Editing a nanobody against a Streptomyces DUF7848 domain-containing protein

Target, a DUF7848 domain-containing protein from Streptomyces: MSGGYRFARFPLVRRSGPLVFRVQCEVCAEIGPQAETGDAAMMWAVLHLDDHPGRELFRELSSTPYRAEPHS

Starting nanobody, numbered sequentially along the chain: QVQLVESGGGLVQAGDSLRLSCAASGRTDNLKAGGWFRQALGKEREFVAVINVISGSTYYTDSVKGRFTISRDNAKNTVYLQMNSLKPEDTAVYYCARIGRVRSPSTGRRSSELYWGQGTQVTVSS

Predicted starting complex, target first:
């Protein structure tokens, strides 16, 4: 997914920086630690399920960095 | 703050064994998990194994099942990876990872943090 938001004078554009990941348990809403790969982020989810066998639903969250555009 | 130091890497031949160690120091009182990831040249870092240091439960990527064993010594805050029947495709930098629980000083909310070691090179020649 990509794209920038535009405000009157400061459009938001994707900037350099890593794509990062977290995983959220959808049963209890807890979010695991940030990681730079999906596998590393999923490590928490495996452990969360081990500790809480009935919490079986997870969502991978990713984030990309943005900045306000410096051009004008 | 947690520091992780890996050791035990090296150059070996196919079929050999190596044992990696990951010693944690610093604020280690809430470490809940230990794991190993690896990164071959030109590839993304990938999951190898993880242990829940509380329950002792272990999980492995398919390509290492039956050959690698993760274990822990909680008294030493150390996690190990025993690597048997090594293959050239196991060649990589191996990174220790730990998950610990932390509490935000500003909000009091509990969260998890992921800590990484510096990596240790494992090279398996044919």
């Amino acid at each position: 997914m990509s794209g920038g938001y535009r405000f009157a004078r400061f459009p938001l554009v994707r900037r350099s920086g890593p794509l990062v990941f977290r995983v959220q348990c959808e049963v209890c809403a807890e979010i695991g630690p940030q990681a730079e790969t999906g596998d590393a982020a999923m490590m928490w989810a495996v452990l969360h399920l081990d500790d809480h066998p009935g919490r079986e639903l997870f969502r991978e969250l990713s984030s990309t960095p943005y900045r306000a555009e410096p051009h004008s | 703050q947690v520091q992780l130091v890996e050791s035990g890497g090296g150059l070996v031949q196919a079929g050999d064994s190596l044992r990696l160690s990951c010693a944690a120091s610093g604020r280690t009182d809430n470490l809940k998990a230990g794991g190993w990831f690896r990164q071959a040249l030109g590839k993304e870092r990938e999951f190898v194994a993880v242990i829940n240091v509380i329950s002792g439960s272990t999980y492995y990527t398919d390509s290492v099942k039956g050959r690698f064993t993760i274990s822990r010594d909680n008294a030493k805050n150390t996690v190990y990876l025993q690597m048997n029947s090594l293959k050239p495709e196991d060649t990589a930098v191996y990174y220790c990872a730990r998950i610990g629980r932390v509490r935000s000083p500003s909000t009091g909310r509990r969260s998890s943090e992921l800590y990484w070691g510096q990596g240790t090179q494992v090279t398996v020649s044919s």

All structures and binding changes described here are computed predictions, not experimental observations.

Trial 1. Does alanine in place of the nanobody's Ser55 make it stickier to the target?

Prediction: No, about equally sticky. Ser55, in CDR2, hydrogen bonds to the target's Asp50, which alanine only brushes. The binder's Asn52 also loses contact with target Leu47. The serine's bond seems dispensable, perhaps because other CDR2 residues also hold Asp50. The starting design remains the parent, the best design so far, on which each trial builds.

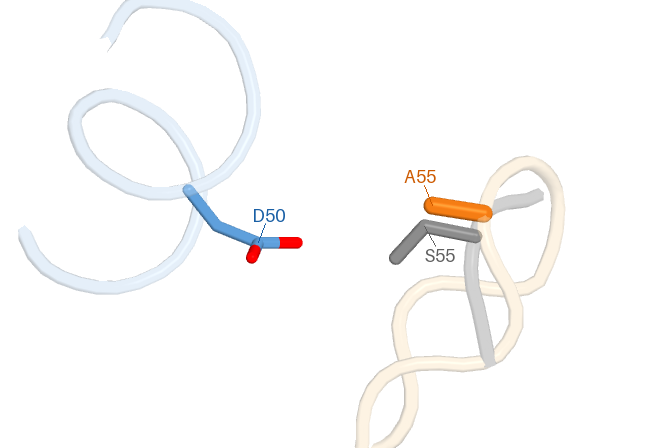
Alanine in place of Ser55 near target Asp50, with the old side chain gray, the new one orange and the target's residues blue. Each close-up shows one of several predicted models, with close polar atoms joined by dashes; only those that persist from model to model count as bonds in the text.

Trial 2. Would glutamine in place of Gly35, alanine in place of Ser57 and valine in place of Ile99 disrupt binding?

Prediction: Yes, binding is disrupted, and the edits are dropped. In the parent, Ser57 hydrogen bonds to target Asp50, Ile99 in CDR3 rests against target Met43 and Trp44, and Gly35 in CDR1 makes no lasting contact. Losing a hydroxyl and shortening a greasy side chain could both hurt, but the variant cannot be placed reliably on the target.

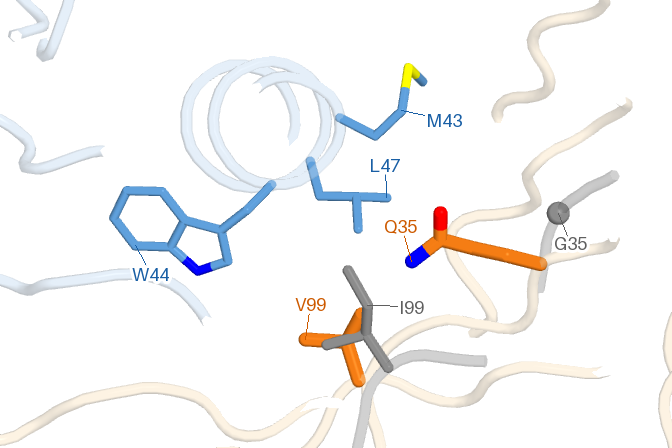
Valine in place of Ile99 and glutamine in place of Gly35, with target Met43, Trp44 and Leu47.

Trial 3. Is the variant with lysine in place of Asn52 and tyrosine in place of Ala97 a poorer binder than the parent?

Prediction: Yes, a poorer binder, so the parent stays. Asn52 lies against target Leu47 and hydrogen bonds to target Asp50 and Asp51, while Ala97 in CDR3 grazes target Met43. Lysine might seem suited to those acids, but it cannot copy a short amide's geometry, and tyrosine adds considerable bulk. The variant's position is uncertain, and either edit could be responsible.

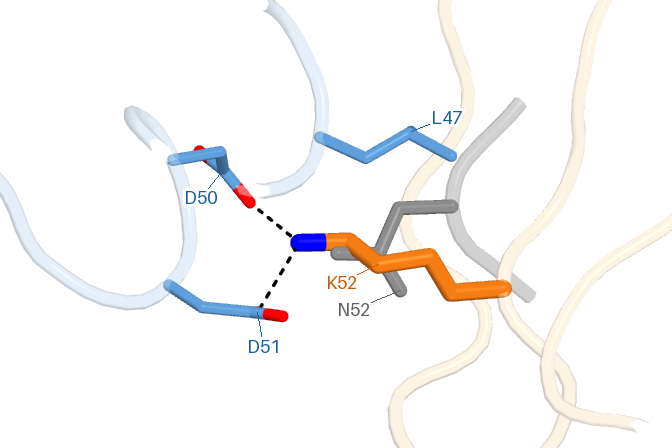
Lysine in place of Asn52, with target Leu47, Asp50 and Asp51.

Trial 4. Does valine in place of Ser112 leave affinity intact?

Prediction: Yes, affinity is intact. Ser112, in CDR3, touches Pro33 in a target loop, and valine reaches the neighboring Gly32 as well. That small addition of nonpolar surface brings no evident gain, and the serine stays.

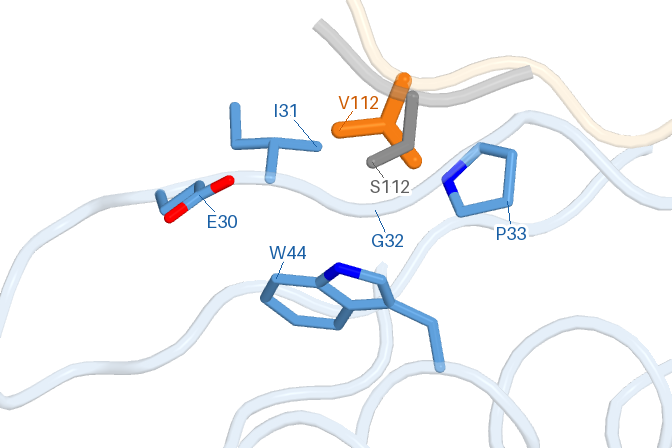
Valine in place of Ser112, with target residues Glu30 through Pro33 and Trp44.

Trial 5. Is tryptophan in place of Tyr59 an improvement on the parent?

Prediction: Yes, an improvement, and this becomes the parent. Tyr59, in CDR2, covers Val46 and Asp50 on a target helix and hydrogen bonds to Asp50. Tryptophan gives up the bond but covers both residues, suggesting that a broad ring matters more than the hydroxyl. Elsewhere, binder Ala97 settles against target Met43 and binder Arg101 forms a salt bridge with target Glu30, while binder Val50 leaves target Leu47.

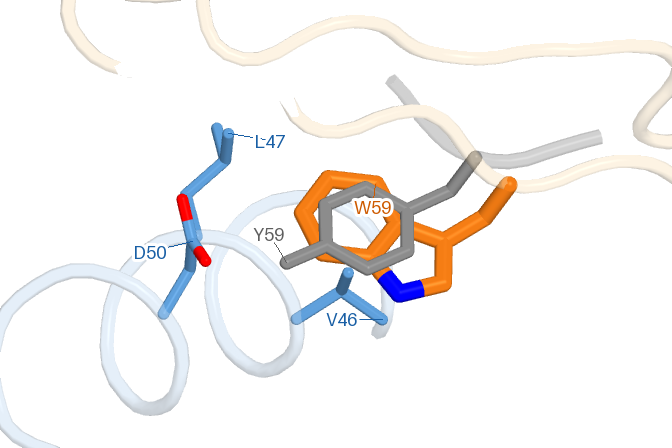
Tryptophan in place of Tyr59, with target Val46, Leu47 and Asp50.

Trial 6. Does serine in place of Asn52 make the binder stickier?

Prediction: No, far less sticky, and no dependable bound arrangement emerges. Serine is polar too, but probably too short to link target Asp50 and Asp51 while leaning on Leu47, as the asparagine does. Because this edit comes alone, it shows how much the modelled interface depends on Asn52, which is retained.

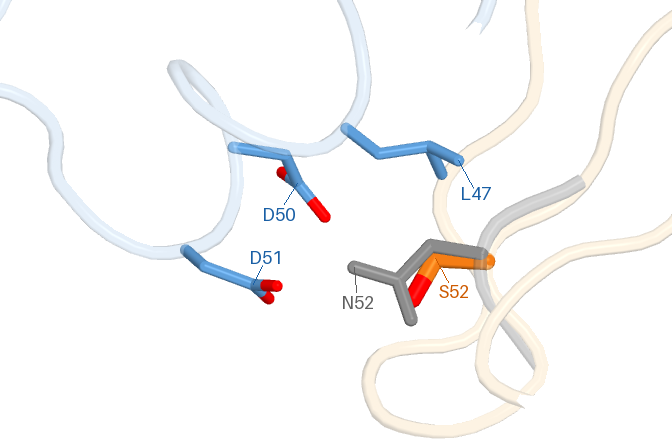
Serine in place of Asn52, overlaid on the parent's pose, with target Leu47, Asp50 and Asp51.

Trial 7. Would valine in place of Ala33, tryptophan in place of Asn52 and tyrosine in place of Ala97 disrupt binding?

Prediction: Yes, severely, and all are discarded. In the parent, Ala33 in CDR1 and Asn52 meet target Leu47, and Ala97 meets target Met43. Each replacement is bulkier, so crowding against the helix is plausible, as is losing the asparagine's hydrogen bonds. Without a trustworthy structure, these causes cannot be separated.

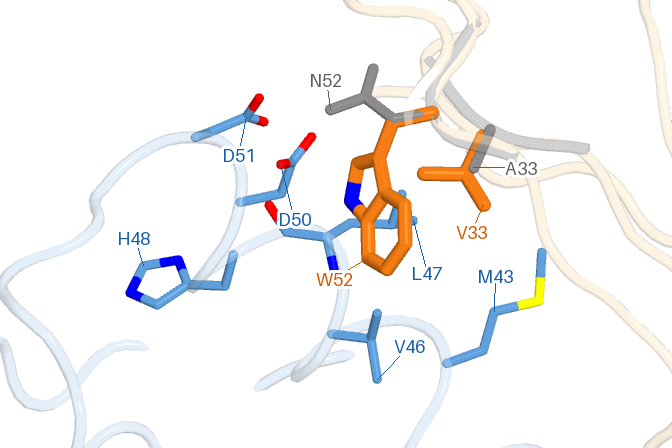
Tryptophan in place of Asn52 and valine in place of Ala33, overlaid on the parent's pose, with target residues including Met43, Leu47, Asp50 and Asp51.

Trial 8. Is the variant with methionine in place of Trp59 a poorer binder than the parent?

Prediction: Yes, a poorer binder. Methionine still meets target Val46 but no longer covers Asp50. Both tyrosine and tryptophan span the pair, so a flat aromatic face seems to serve better than a slender, flexible chain. Trp59 stays.

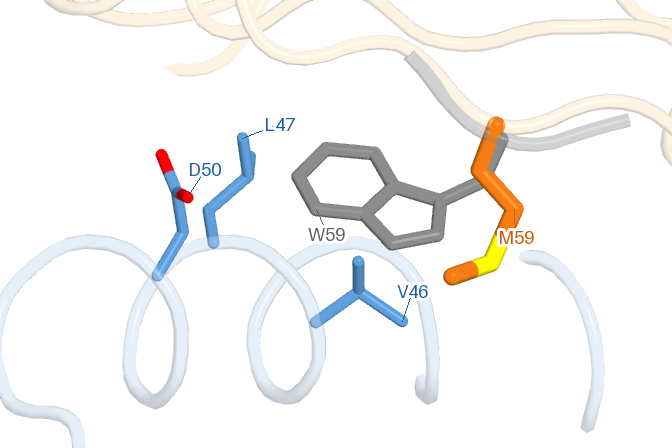
Methionine in place of Trp59, with target Val46, Leu47 and Asp50.

Trial 9. Do glutamine in place of Ile99, tyrosine in place of Ser112 and leucine in place of Glu113 leave affinity intact?

Prediction: No, affinity drops, and the parent stands. Ile99 now lies against target Met43, Trp44 and Leu47; glutamine keeps only Trp44 and adds Pro33. Ser112 touches target Pro33 and hydrogen bonds to Trp44, whereas tyrosine spreads over Glu30, Gly32, Pro33 and Trp44 and bonds to Glu30. Binder residue 113 skims Pro33 either way. The binder's Ala97 contact and Arg101 salt bridge disappear. A polar amide on a greasy patch may outweigh the tyrosine's wider reach, though neither edit is tested alone.

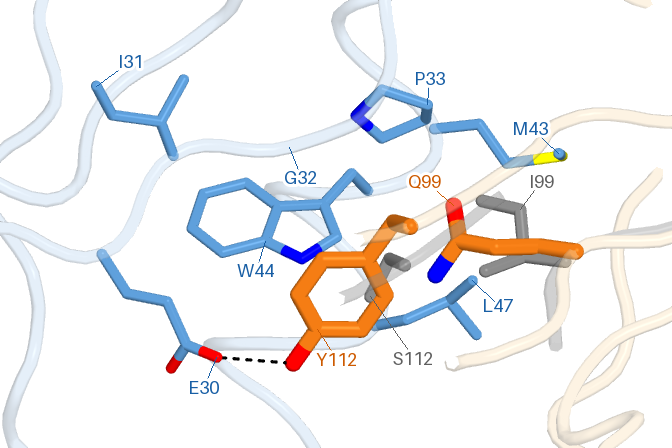
Tyrosine in place of Ser112 and glutamine in place of Ile99, with target residues including Glu30, Pro33, Met43, Trp44 and Leu47.

Trial 10. Is the variant with glycine in place of Ala33 and asparagine in place of Ser57 an improvement on the parent?

Prediction: Yes, an improvement, and both edits carry forward. Ala33 presses on target Leu47, while glycine only grazes Leu47 and Met43. Asn57 preserves the serine's hydrogen bond to target Asp50 and also nestles against that residue. The binder's Phe47 gains a backbone hydrogen bond with target Asp39 and its Val50 regains Leu47, although Ser112 slips off target Pro33. The helix may sit more snugly, but either edit could account for that.

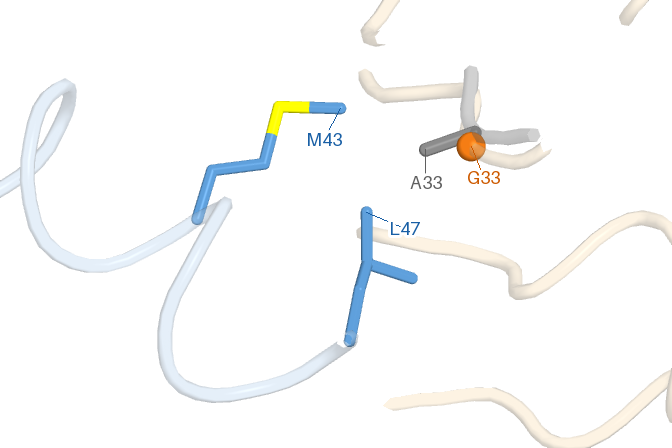
Glycine in place of Ala33, with target Met43 and Leu47.

Trial 11. Does arginine in place of Lys32 make the binder stickier?

Prediction: No, about equally sticky. Either positive side chain reaches from CDR1 to form a salt bridge with target Asp51, so the chemistry changes little. Binder Ser112 returns to target Pro33 without apparent benefit, and Lys32 stays.

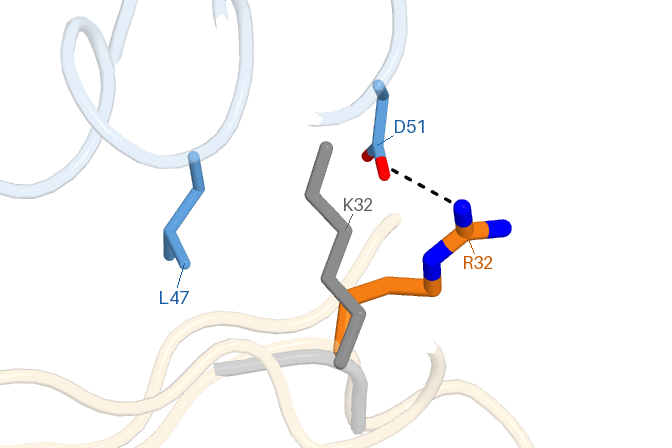
Arginine in place of Lys32, with target Leu47 and Asp51.

Trial 12. Would valine in place of Gly34, phenylalanine in place of Arg98 and tyrosine in place of Glu113 disrupt binding?

Prediction: Yes, binding is disrupted, and none is kept. Gly34 and Arg98 lightly touch target Met43, and their replacements make no consistent contact. Tyr113, like the glutamate, only skims target Pro33. Binder Ser112 gains target Gly32 and Pro33, but binder Phe47 loses its bond to Asp39 and Ala97 leaves Met43. The new side chains may alter how the binder's loops sit while offering the target little themselves.

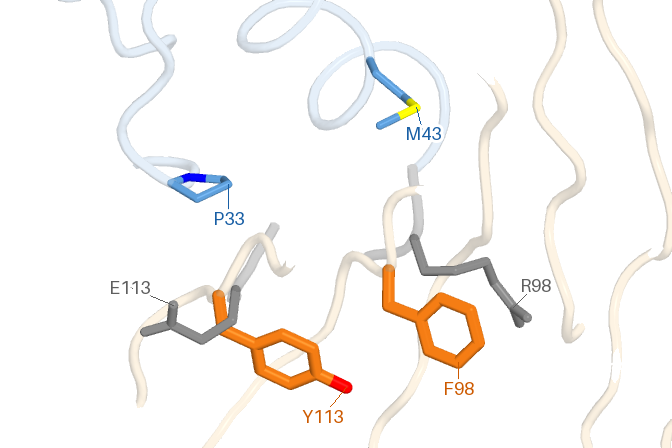
Tyrosine in place of Glu113 and phenylalanine in place of Arg98, with target Pro33 and Met43.

Trial 13. Is the variant with leucine in place of Val53, alanine in place of Gly100 and tryptophan in place of Ser112 a poorer binder than the parent?

Prediction: No, it is a better binder and becomes the parent. Where Ser112 only hydrogen bonds to target Trp44, tryptophan lies across Glu30, Gly32, Pro33 and Trp44 and bonds to Glu30. Binder Ile99 gains target Pro33 and Leu114 gains target Ala35, while Lys32 loses its salt bridge. A large ring spanning the target's loop and helix is the likeliest explanation. Positions 53 and 100 make no lasting contact before or after, but could help indirectly.

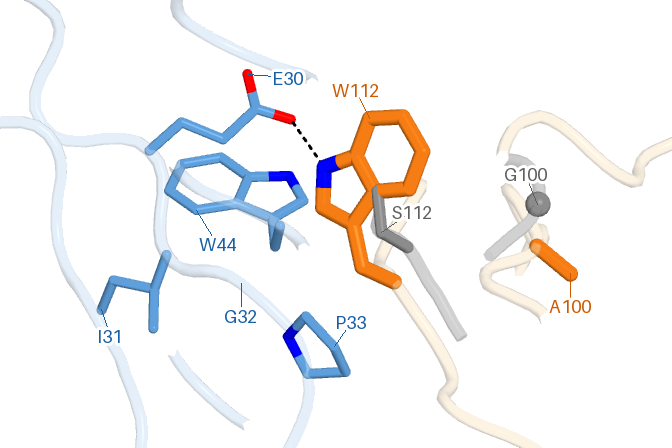
Tryptophan in place of Ser112 and alanine in place of Gly100, with target residues Glu30 through Pro33 and Trp44.

Trial 14. Does leucine in place of Ile99 leave affinity intact?

Prediction: Yes, affinity is intact. Leucine keeps target Pro33, Trp44 and Leu47 but lets go of Met43. Binder Trp59 picks up Leu47, while Ala97 and Leu114 lose target Met43 and Ala35, respectively. The patch apparently accepts either branching pattern in a hydrophobic side chain of this size. Ile99 stays.

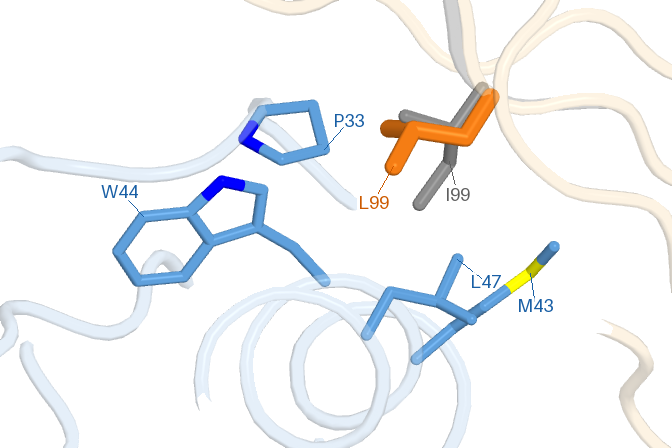
Leucine in place of Ile99, with target Pro33, Met43, Trp44 and Leu47.

Trial 15. Is the variant with phenylalanine in place of Asn52 and arginine in place of Trp112 an improvement on the parent?

Prediction: No, a large step backward, and both edits are rejected. Phenylalanine cannot reproduce the asparagine's hydrogen bonds to target Asp50 and Asp51. Arginine could in principle pair with target Glu30, but removes the ring covering Pro33 and Trp44. The variant has no credible placement, and since changing Asn52 alone is already costly, the arginine's effect remains unknown.

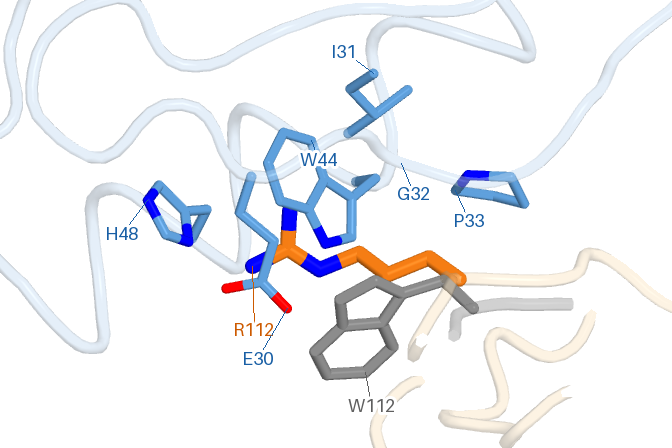
Arginine in place of Trp112, overlaid on the parent's pose, with target residues including Glu30, Gly32, Pro33 and Trp44.

Trial 16. Do histidine in place of Asn57 and tryptophan in place of Leu114 make the binder stickier?

Prediction: No, far less sticky, so the parent is unchanged. Histidine touches and hydrogen bonds to target Asp50 just as asparagine does. Leu114, in CDR3, fits against target Pro33 and Ala35; tryptophan keeps Pro33 but trades Ala35 for Ala40 and Met43. Binder Phe47 loses its bond to target Asp39, Ala97 loses Met43, and Ile99 loses Leu47. The bulky ring may wedge the helix away, though the histidine cannot be ruled out.

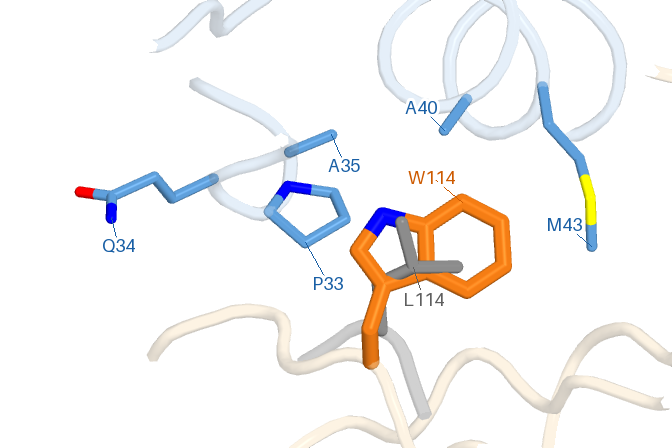
Tryptophan in place of Leu114, with target Pro33, Gln34, Ala35, Ala40 and Met43.

Trial 17. Would arginine in place of Gly34 disrupt binding?

Prediction: Yes, binding is disrupted, and the glycine stays. Gly34 grazes target Met43, whereas arginine finds no stable partner on the target. Binder Lys32 gains target Trp44 and Leu47 and a salt bridge with Asp51, but Ala97 leaves Met43 and Ile99 leaves Leu47. Together with the valine in trial 12, this suggests that a large side chain here unsettles its neighbors.

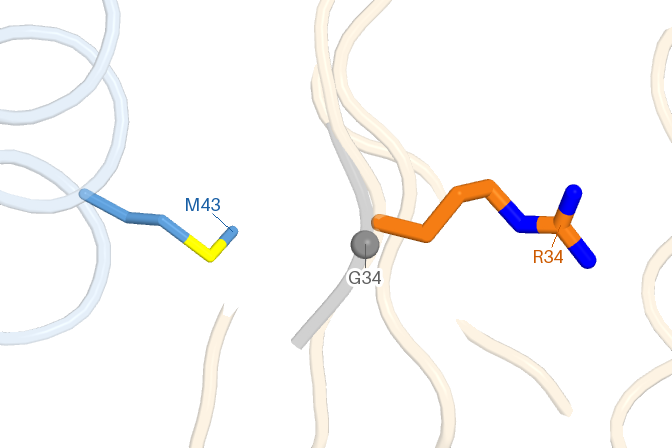
Arginine in place of Gly34, with target Met43.

Trial 18. Is the variant with glutamate in place of Trp59 and aspartate in place of Ile99 a poorer binder than the parent?

Prediction: Yes, a poorer binder, and it is set aside. Glutamate keeps target Val46 but not Asp50, whose like charge may repel it. Aspartate loses target Pro33 and remains against Met43, Trp44 and Leu47, where burying a charge is probably costly. Binder Val50 gains Val46, and Leu114 loses target Ala35. Either acid could explain the decline.

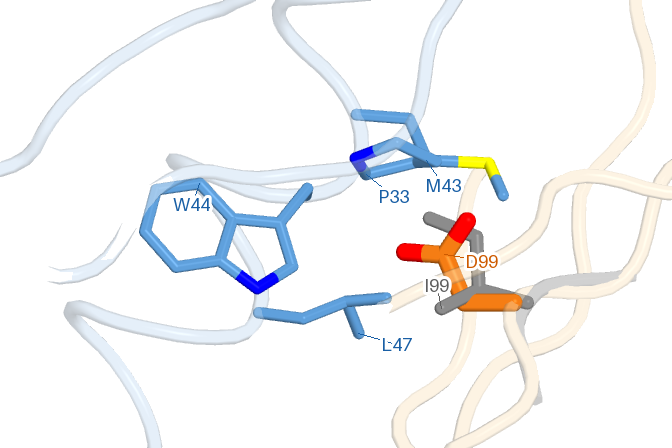
Aspartate in place of Ile99, with target Pro33, Met43, Trp44 and Leu47.

Trial 19. Does isoleucine in place of Val50 leave affinity intact?

Prediction: Yes, affinity is intact. Val50, in CDR2, sits against target Met43 and Leu47, and isoleucine also reaches Val46. There seems to be room for the extra carbon but little reward for it, so valine stays.

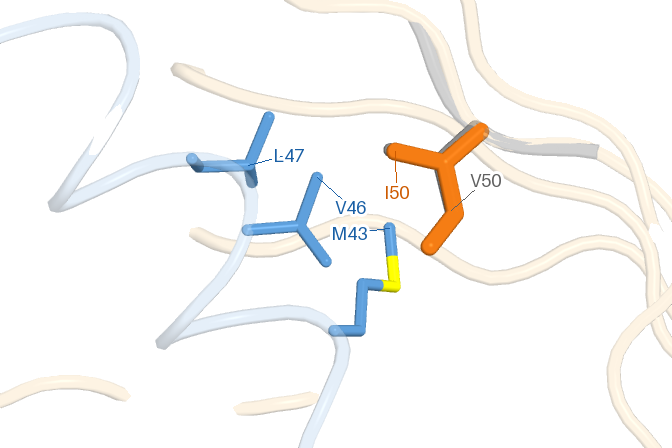
Isoleucine in place of Val50, with target Met43, Val46 and Leu47.

The best design overall comes from trial 13 and carries Gly33, Leu53, Asn57, Trp59, Ala100 and Trp112. It has a confidently modelled interface and is predicted to bind far better than the starting nanobody.

Its sequence: QVQLVESGGGLVQAGDSLRLSCAASGRTDNLKGGGWFRQALGKEREFVAVINLISGNTWYTDSVKGRFTISRDNAKNTVYLQMNSLKPEDTAVYYCARIARVRSPSTGRRSWELYWGQGTQVTVSS

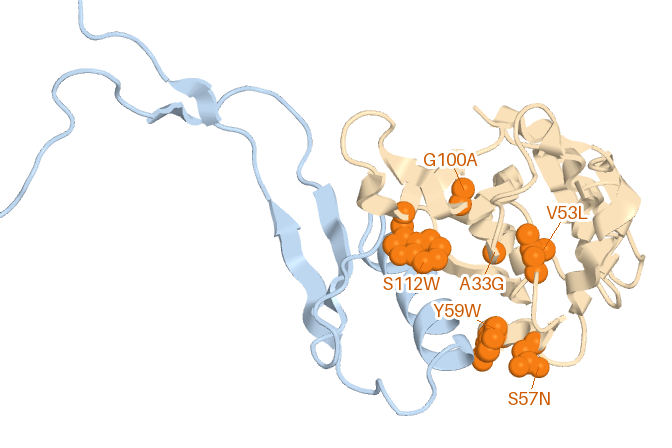
The whole final complex, with the target pale blue, the binder pale orange and side chains that differ from the start as orange spheres.

The predictions favor a binder that covers the target's greasy helix face and meets its acidic edge with compact hydrogen-bonding groups. Target Met43, Trp44 and Leu47 suit medium, branched hydrophobic side chains: valine or isoleucine at binder position 50, and isoleucine or leucine at 99. Target Asp50 and Asp51 call for asparagine at binder position 52, supported at Asp50 by Asn57 and the more dispensable Ser55.

Broad rings are favored on either side. Binder Trp59 covers target Val46 and Asp50, while Trp112, whose benefit is not isolated, spans the target's Glu30 to Pro33 loop and Trp44. Binder Arg101 pairs with Glu30, Leu114 meets Pro33 and Ala35, and framework residues Phe37, Phe47 and Trp116 complete the interface around target Asp39 and Ala40.

The predictions argue most directly against replacing binder Asn52, losing the ring at 59 or putting a large side chain at 34. Less certainly, because these edits come with others, they discourage polar or charged groups at 99 and extra bulk at 33, 97 or 114.